# Interface mutations in a minibinder designed against a Curtobacterium nucleotidyl transferase domain protein

Target sequence: MQLVTPLATLLGPTQADALRVLARTDAGMTGRQVARVAGAAQHTGIKRALDKLEQAGLVRVDRGLQHSAYRVNREHLLWPAVELGLGAGDELERRIGDFVESVDAGVLSVSVFGSVARGTATPTSDLDLLVVFDAVVDTDVVVRLGDLVRRWTGNDCQVFDVTRADLRRFVAEGDPLVGSWRDEARTVFGEEIRTFI

Starting binder sequence: GKERAEELLNEVIEEQKKKFEKVLKIVEEKGDKKKAEQLKDDFEYFKDSVTKHAMEFWDKGAKSPEEVKEFAEDQFDDWMDFDDFL

Co-folded model of the target and the binder:
């Protein structure tokens, strides 16, 4: 599964990016605006993707004299599936939070880091989680969380489990991971990670 | 007429081809053969796409052949802005 852009798991990556960008508004966008907001290095890939989406009826285009206006077609029979794909990242985070809350094992914080947090992950990349426990690591919870993520996504989950005390030691020792977490980590449950580092 | 709209469209395409050739030369001088082939394929794709949509614009009631020219220029500007390489 593509964890950065989950819809890219089902569609071409560029088609998924175009839909992600266009879904944010009903006002329509020019082709240049779509390419710019999607962060495309080359507009040609976005043009080809938008043409395929137009042929499928998922995107509509008003071609005027001075510019074209692109919009998603929310009436399309497959639009609910697109919407689910666009929201799958949020659903994953919600499920992680629900699990951690339900087990009540002293987890203070869960954050995503590594390639997923950087936006550079591939479909085969691991989900890297930093899990902060209050006093004692619950190894059963760590294993169960990893298994759930694998069931939900098909991706391996690398859990970096620490106590609050362990984390203080990493900071005091100047561990390179602390710098990486400060720069890249995104907290998805509980207290924001930077309060510990 | 239609023949005049096609003439003006072909003039726009030829102007864009000259710009494309300049950019292609820069990419080739950098030695990226795969990117050079991709850019050639993309230009042919854009040329065919603009030709199709410009003639659809004519058929749907463009008021003059000059509107077809303006339409084609704007389509290329949306997708093939070569000035970023100069």
């Amino acid at each position: 599964m593509q964890l950065v852009t989950p819809l890219a798991t089902l569609l071409g990556p560029t088609q998924a990016d175009a839909l992600r960008v266009l879904a944010r508004t009903d006002a329509g966008m020019t082709g240049r605006q779509v390419a710019r907001v999607a962060g495309a290095a080359q507009h040609t890939g976005i043009k080809r993707a938008l043409d395929k989406l137009e042929q499928a009826g998922l995107v509509r285009v008003d071609r005027g004299l001075q510019h074209s206006a692109y919009r998603v077609n929310r009436e399309h029979l497959l639009w609910p599936a697109v919407e689910l794909g666009l929201g799958a990242g949020d659903e994953l985070e919600r499920r992680i939070g629900d699990f951690v809350e339900s087990v009540d094992a002293g987890v203070l914080s869960v954050s995503v880091f590594g390639s997923v947090a950087r936006g550079t992950a591939t479909p085969t990349s691991d989900l890297d989680l930093l899990v902060v426990f209050d006093a004692v690591v619950d190894t059963d919870v760590v294993v169960r969380l990893g298994d759930l993520v694998r069931r939900w996504t098909g991706n391996d989950c690398q859990v970096f489990d620490v106590t609050r005390a362990d984390l203080r030691r990493f900071v005091a020792e100047g561990d390179p991971l602390v710098g990486s977490w400060r720069d890249e980590a995104r907290t998805v449950f509980g207290e924001e990670i930077r309060t510990f580092i | 007429g239609k023949e005049r709209a096609e003439e003006l469209l072909n003039e726009v395409i030829e102007e864009q081809k000259k710009k494309f050739e300049k950019v292609l030369k820069i990419v080739e001088e950098k030695g990226d053969k795969k990117k050079a082939e991709q850019l050639k394929d993309d230009f042919e794709y854009f040329k065919d796409s603009v030709t199709k949509h410009a003639m659809e614009f004519w058929d749907k009631g463009a008021k003059s052949p000059e509107e077809v020219k303006e339409f084609a220029e704007d389509q290329f500007d949306d997708w093939m802005d070569f000035d970023d390489f100069l």

The target was a polymerase nucleotidyl transferase domain-containing protein from Curtobacterium, of which the sequence shown may be a single domain. Its site comprised helical residues (G31, R32, H43, T44, I46, K47, R48, L50 and D51), strand residues (R63, S68 and Y70) and adjoining loops, including G64 to H67. The 86-residue binder faced this surface, rich in basic side chains, mainly with its second and third helices.

All structures and outcomes below were computed rather than measured, and real binding may differ. Each trial placed one mutation in the working design, meaning the best-ranked design at that point, and was judged against it.

## The second helix opposite target T44 and K47

According to the prediction, F46V made the binder better at holding the target. The second-helix phenylalanine had rested against target T44 and K47, which the smaller valine only grazed. Elsewhere, the backbone of binder D78 gained a hydrogen bond to target H43, while binder D42 lost one to target T44. Removing the ring may have let the helices settle differently, although the contacts did not clearly explain the gain. V46 was carried forward.

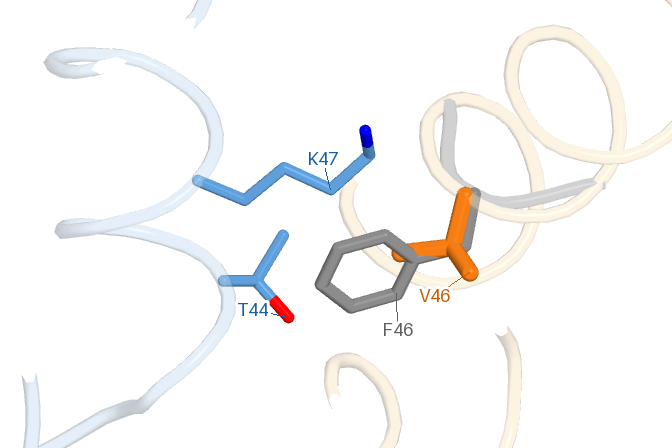
Binder mutation F46V, with the old side chain in gray, the new one in orange, and target T44 and K47 in blue. Only one of the repeated predictions is pictured each time, with dashes for its possible hydrogen bonds; the text counts only contacts that most of the models share.

## The third helix near target G31 and S68

Against the target, the D78Q variant was predicted to perform on par with the working design. The backbone hydrogen bond from binder D78 to target H43 gave way to a bond from glutamine to the backbone of target G31, and binder D77 gained a salt bridge with target R32. The exchange brought no apparent advantage, and the mutation was not kept.

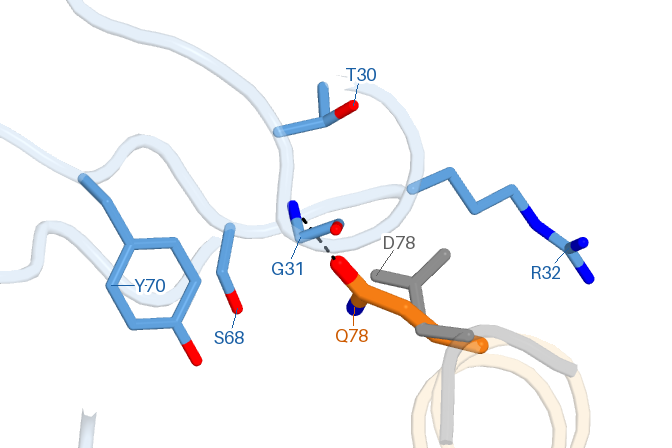
Binder mutation D78Q beside target T30, G31, R32, S68 and Y70.

D78E strengthened predicted binding to the target. Like glutamine, glutamate traded the bond with target H43 for one to the backbone of target G31, but it also lay closely against that glycine. Since the similarly sized glutamine had not helped, reach alone seemed insufficient. The closer fit, or a negative charge retained near target R32, may have made the difference. E78 joined V46 in the working design.

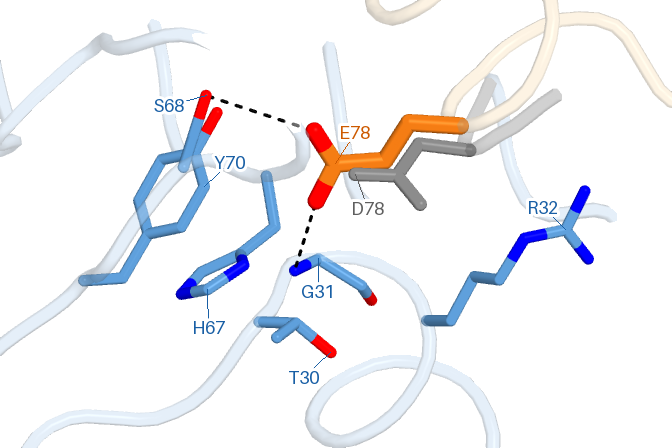
Binder mutation D78E among target residues including G31, R32, H67 and S68.

In the prediction, Q75W left the binder far worse at holding the target. Glutamine had hydrogen-bonded to target S68, whereas tryptophan leaned on target K47. Binder S49 and H53 lost their respective hydrogen bonds to target K47 and R63, and binder E67 parted from target L65. Although binder D84 gained contacts with target Q42 and H43, the bulky ring appeared to disrupt a closely fitted polar region. Q75 was retained.

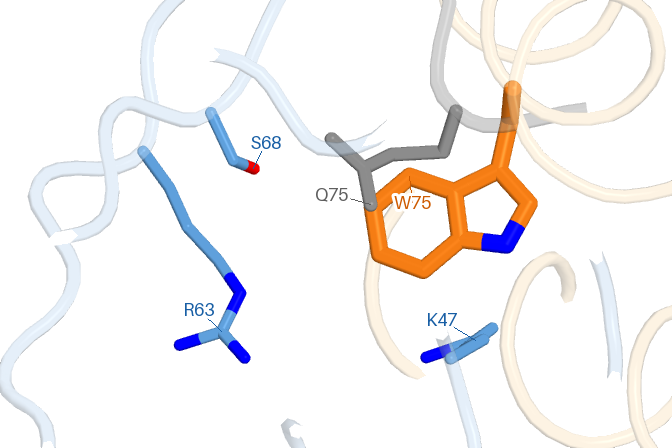
Binder mutation Q75W with target K47, R63 and S68.

## Helical contacts at target R48 and R63

The D42W variant performed worse than the working design in the modelled complex. On the second helix, aspartate had touched target T44 and formed a salt bridge with target R48. Tryptophan spread across target T44, K47 and R48 but could not pair charges, and the backbone hydrogen bonds from binder D41 to target R48 and from binder W79 to target T44 disappeared. Broader contact apparently did not repay these polar losses, and D42 stayed.

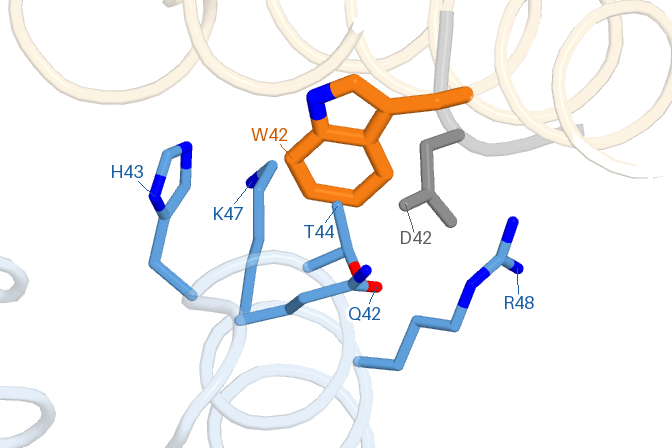
Binder mutation D42W facing target Q42, H43, T44, K47 and R48.

F71I greatly weakened computed binding to the target. The third-helix phenylalanine had lain against target R63 and G64, while isoleucine met target L65 instead. Binder H53 also lost its hydrogen bond to target R63, though binder E78 gained one to the backbone of target R32. A flat ring probably covered the arginine and adjacent glycine in a way that a branched side chain could not. The mutation was set aside.

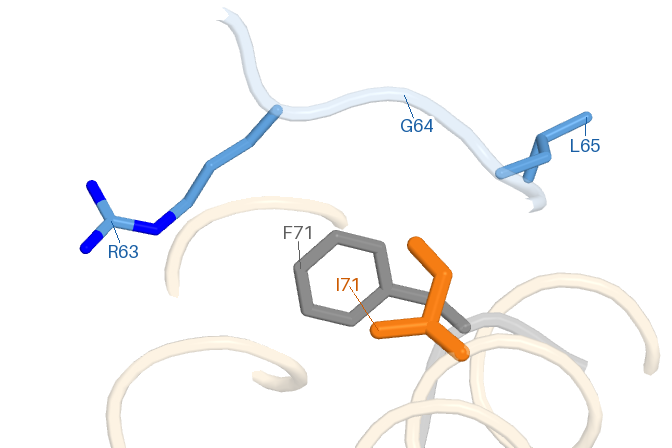
Binder mutation F71I next to target R63, G64 and L65.

## Around the target stretch from A41 to D51

By prediction, D81Q made the binder no better or worse at holding the target. This aspartate, in the loop after the third helix, had formed a salt bridge with target R32 in the starting design but had no persistent partner in the working design. Glutamine reached target H43, and binder E78 added hydrogen bonds involving target R32 and H43. The extra contacts gave no evident benefit, and glutamine was not adopted.

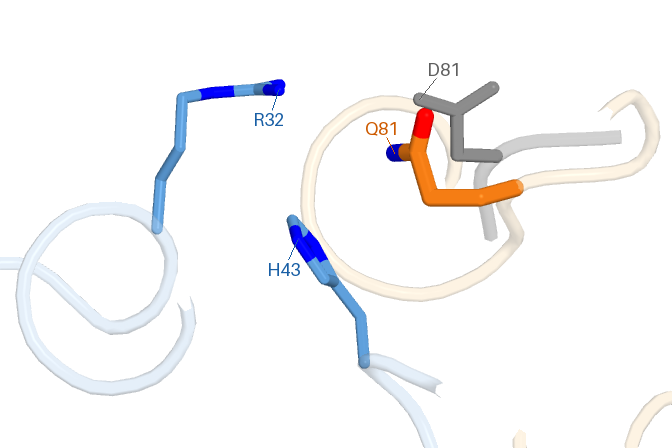
Binder mutation D81Q with target R32 and H43.

Against the target, the Y45W variant was expected to perform far worse than the working design. The second-helix tyrosine had lain along target K47 and R48 while hydrogen-bonding to target D51. Tryptophan preserved the R48 and D51 interactions but lost K47. New contacts appeared elsewhere, including a hydrogen bond from binder S49 to target D51. The larger ring may have fitted poorly, though the contacts did not account for so large a decline. Y45 remained.

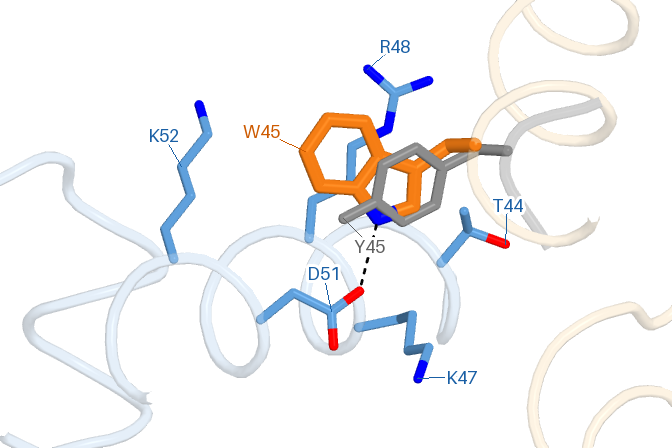
Binder mutation Y45W opposite target T44, K47, R48, D51 and K52.

W79Y weakened modelled binding to the target. The third-helix tryptophan had occupied a pocket lined by target G31, H43, I46, K47, L50 and Y70. Tyrosine maintained backbone hydrogen bonding to target T44 and added a bond to target Y70, but no longer reached H43, I46 or L50. The smaller, more polar ring probably left the hydrophobic part of the pocket underfilled. W79 was kept.

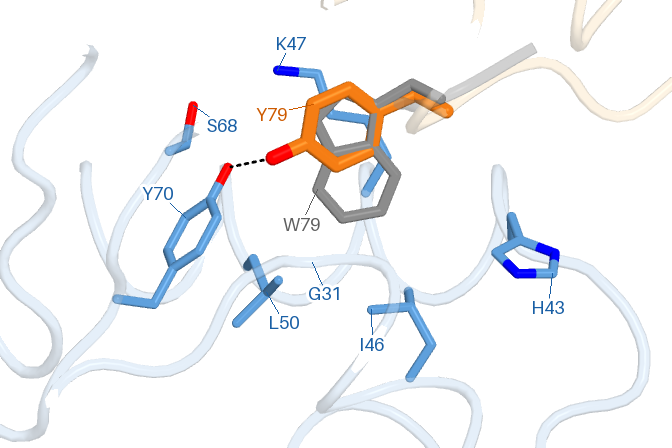
Binder mutation W79Y amid target residues including G31, H43, I46, L50 and Y70.

According to the prediction, D81V improved the binder's hold on the target. Where the loop aspartate had lacked a stable contact, valine settled against target H43. Binder V46 also closed on target K47, the backbone of binder E78 hydrogen-bonded to target R32, and binder W79 bonded to target Y70. Glutamine had touched H43 without benefit, so the gain plausibly reflected valine's compact, nonpolar shape or the accompanying adjustments. V81 entered the working design alongside V46 and E78.

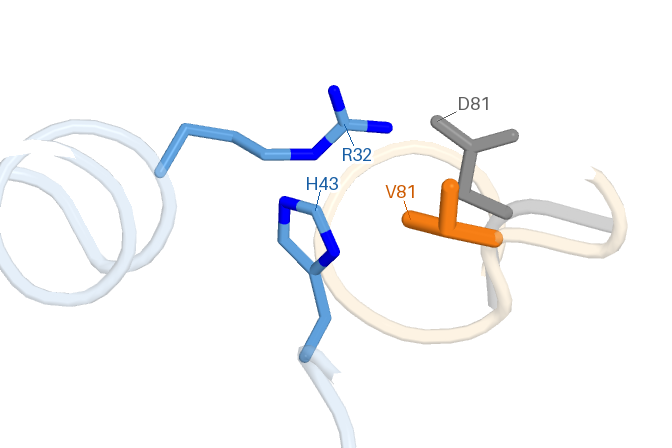
Binder mutation D81V with target R32 and H43.

The D84Q variant fell below the working design in predicted performance. Farther along the same binder loop, aspartate had contacted target Q42 and hydrogen-bonded to both the backbone and side chain of target H43. Glutamine kept these interactions and added others with target A41 and H43. However, binder Q38 and E78 lost their respective hydrogen bonds to target Q42 and R32, and binder V46 drew away from target K47. These losses, or the missing charge, may have outweighed the local gains. D84 stayed.

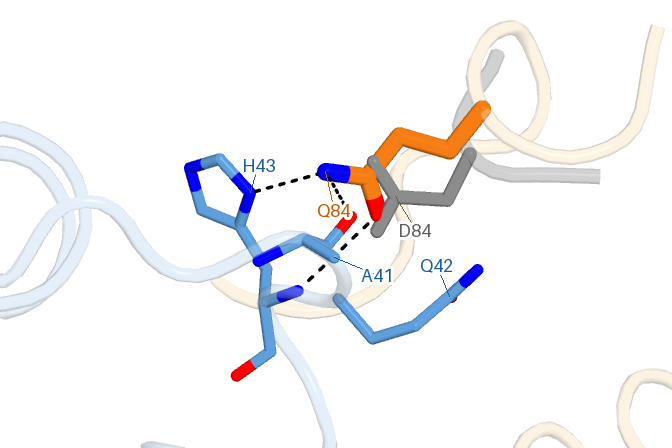
Binder mutation D84Q alongside target A41, Q42 and H43.

## Binder backbone contacts with target R32 and R48

D77W left predicted binding to the target essentially unchanged. This third-helix position hydrogen-bonded to target R32 through its backbone both before and after the mutation. Tryptophan additionally rested on the arginine, but the side chain's identity seemed to matter little, and the mutation was not carried forward.

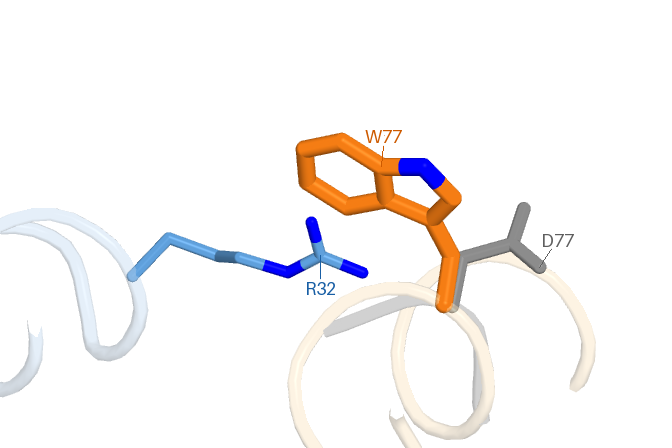
Binder mutation D77W beside target R32.

As modelled, D41A made the binder neither better nor worse at holding the target. The backbone hydrogen bond from this second-helix position to target R48 survived, although binder Q38 lost its bond to target Q42. A contact made through the main chain presumably had little need of the carboxylate. The working design was unchanged.

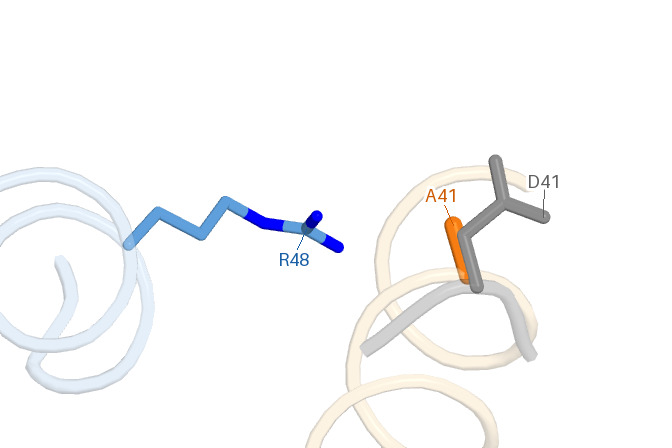
Binder mutation D41A beside target R48.

## Side chains facing target L65, R63 and D51

Against the target, the E70W variant was computed to perform about as well as the working design. The third-helix glutamate had leaned on target L65, which tryptophan scarcely reached. Among other shifts, binder D74 exchanged its hydrogen bond to the backbone of target Q66 for bonds to target H67, and binder W79 lost its backbone bond to target T44. Gains and losses may have balanced, and E70 was retained.

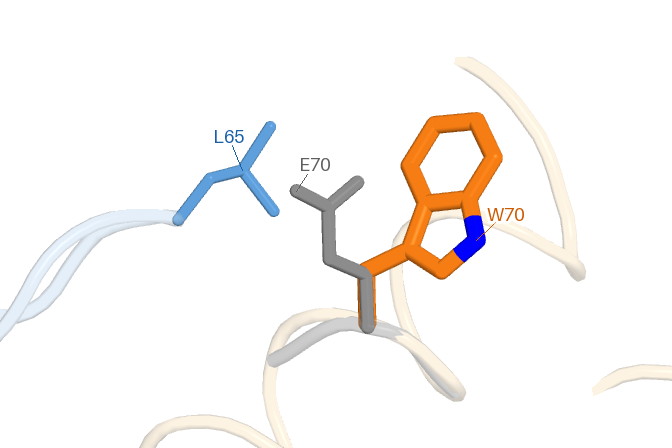
Binder mutation E70W near target L65.

H53K sharply weakened expected binding to the target. The second-helix histidine had both touched and hydrogen-bonded to target R63. Lysine stayed in contact but replaced that bond with a positive charge close to the arginine's own. Binder E70 and F71 lost contact with target L65 and G64, respectively, consistent with repulsion loosening this part of the interface. H53 was kept.

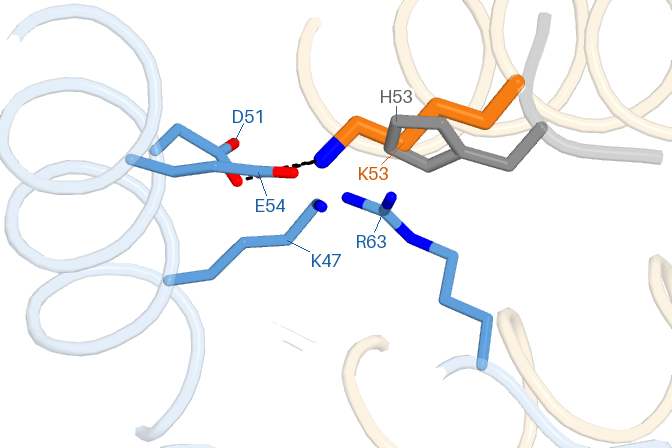
Binder mutation H53K with target K47, D51, E54 and R63.

The prediction indicated that Y45F made the binder worse at holding the target. Phenylalanine contacted target T44, K47, R48 and D51 but, lacking the hydroxyl, could not hydrogen-bond to D51. Binder Q38 also lost its bond to target Q42, and binder V46 its contact with target K47. Together with Y45W, this suggested that the position needed both a hydrogen-bond donor and a ring of tyrosine's size. The mutation was not adopted.

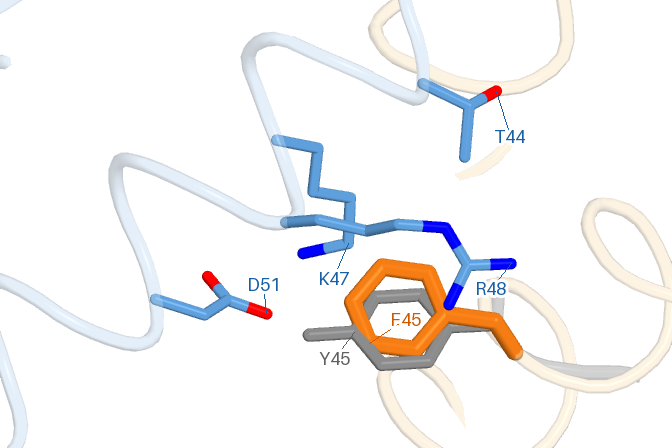
Binder mutation Y45F opposite target T44, K47, R48 and D51.

## The interface as a whole

The best design of the series combined F46V, D78E and D81V. It ranked far above the starting design, and its interface was predicted with confidence.

Final binder sequence: GKERAEELLNEVIEEQKKKFEKVLKIVEEKGDKKKAEQLKDDFEYVKDSVTKHAMEFWDKGAKSPEEVKEFAEDQFDEWMVFDDFL

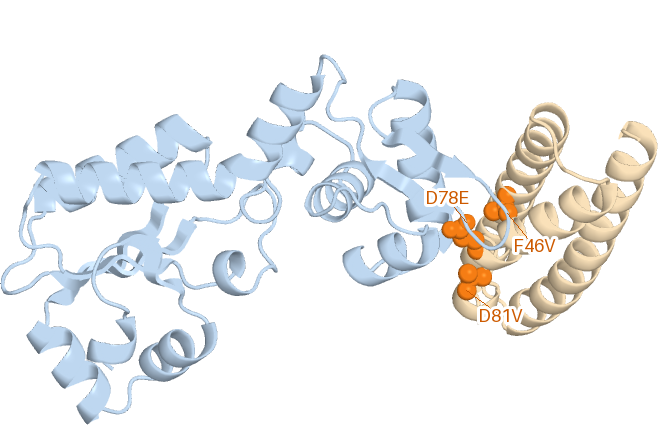
The whole final complex, with the target in pale blue, the binder in pale orange, and the side chains changed by F46V, D78E and D81V as orange spheres.

The predictions favored a binder anchored by closely matched aromatic residues: tryptophan at 79 in the pocket containing target I46 and L50, phenylalanine at 71 over target R63 and G64, and tyrosine at 45 along target K47 and R48, with its hydroxyl directed to D51. Around these, they favored polar pairings of binder D42 with target R48, binder H53 with target R63, binder Q75 with target S68 and binder D84 with target H43. Among the residues tried, glutamate best suited binder position 78, reaching target G31 and, in the final complex, S68, while compact valines suited positions 46 and 81.

Binder positions 41, 70 and 77 each tolerated the one replacement tested. The predictions disfavored a positive charge beside target R63, tryptophan at binder positions 42, 45 or 75, smaller side chains at 71 or 79, and loss of the hydroxyl at 45 or the acid at 84. Added contacts alone were a poor guide to predicted binding, which appeared to depend more on matching shape and charge while preserving neighboring interactions.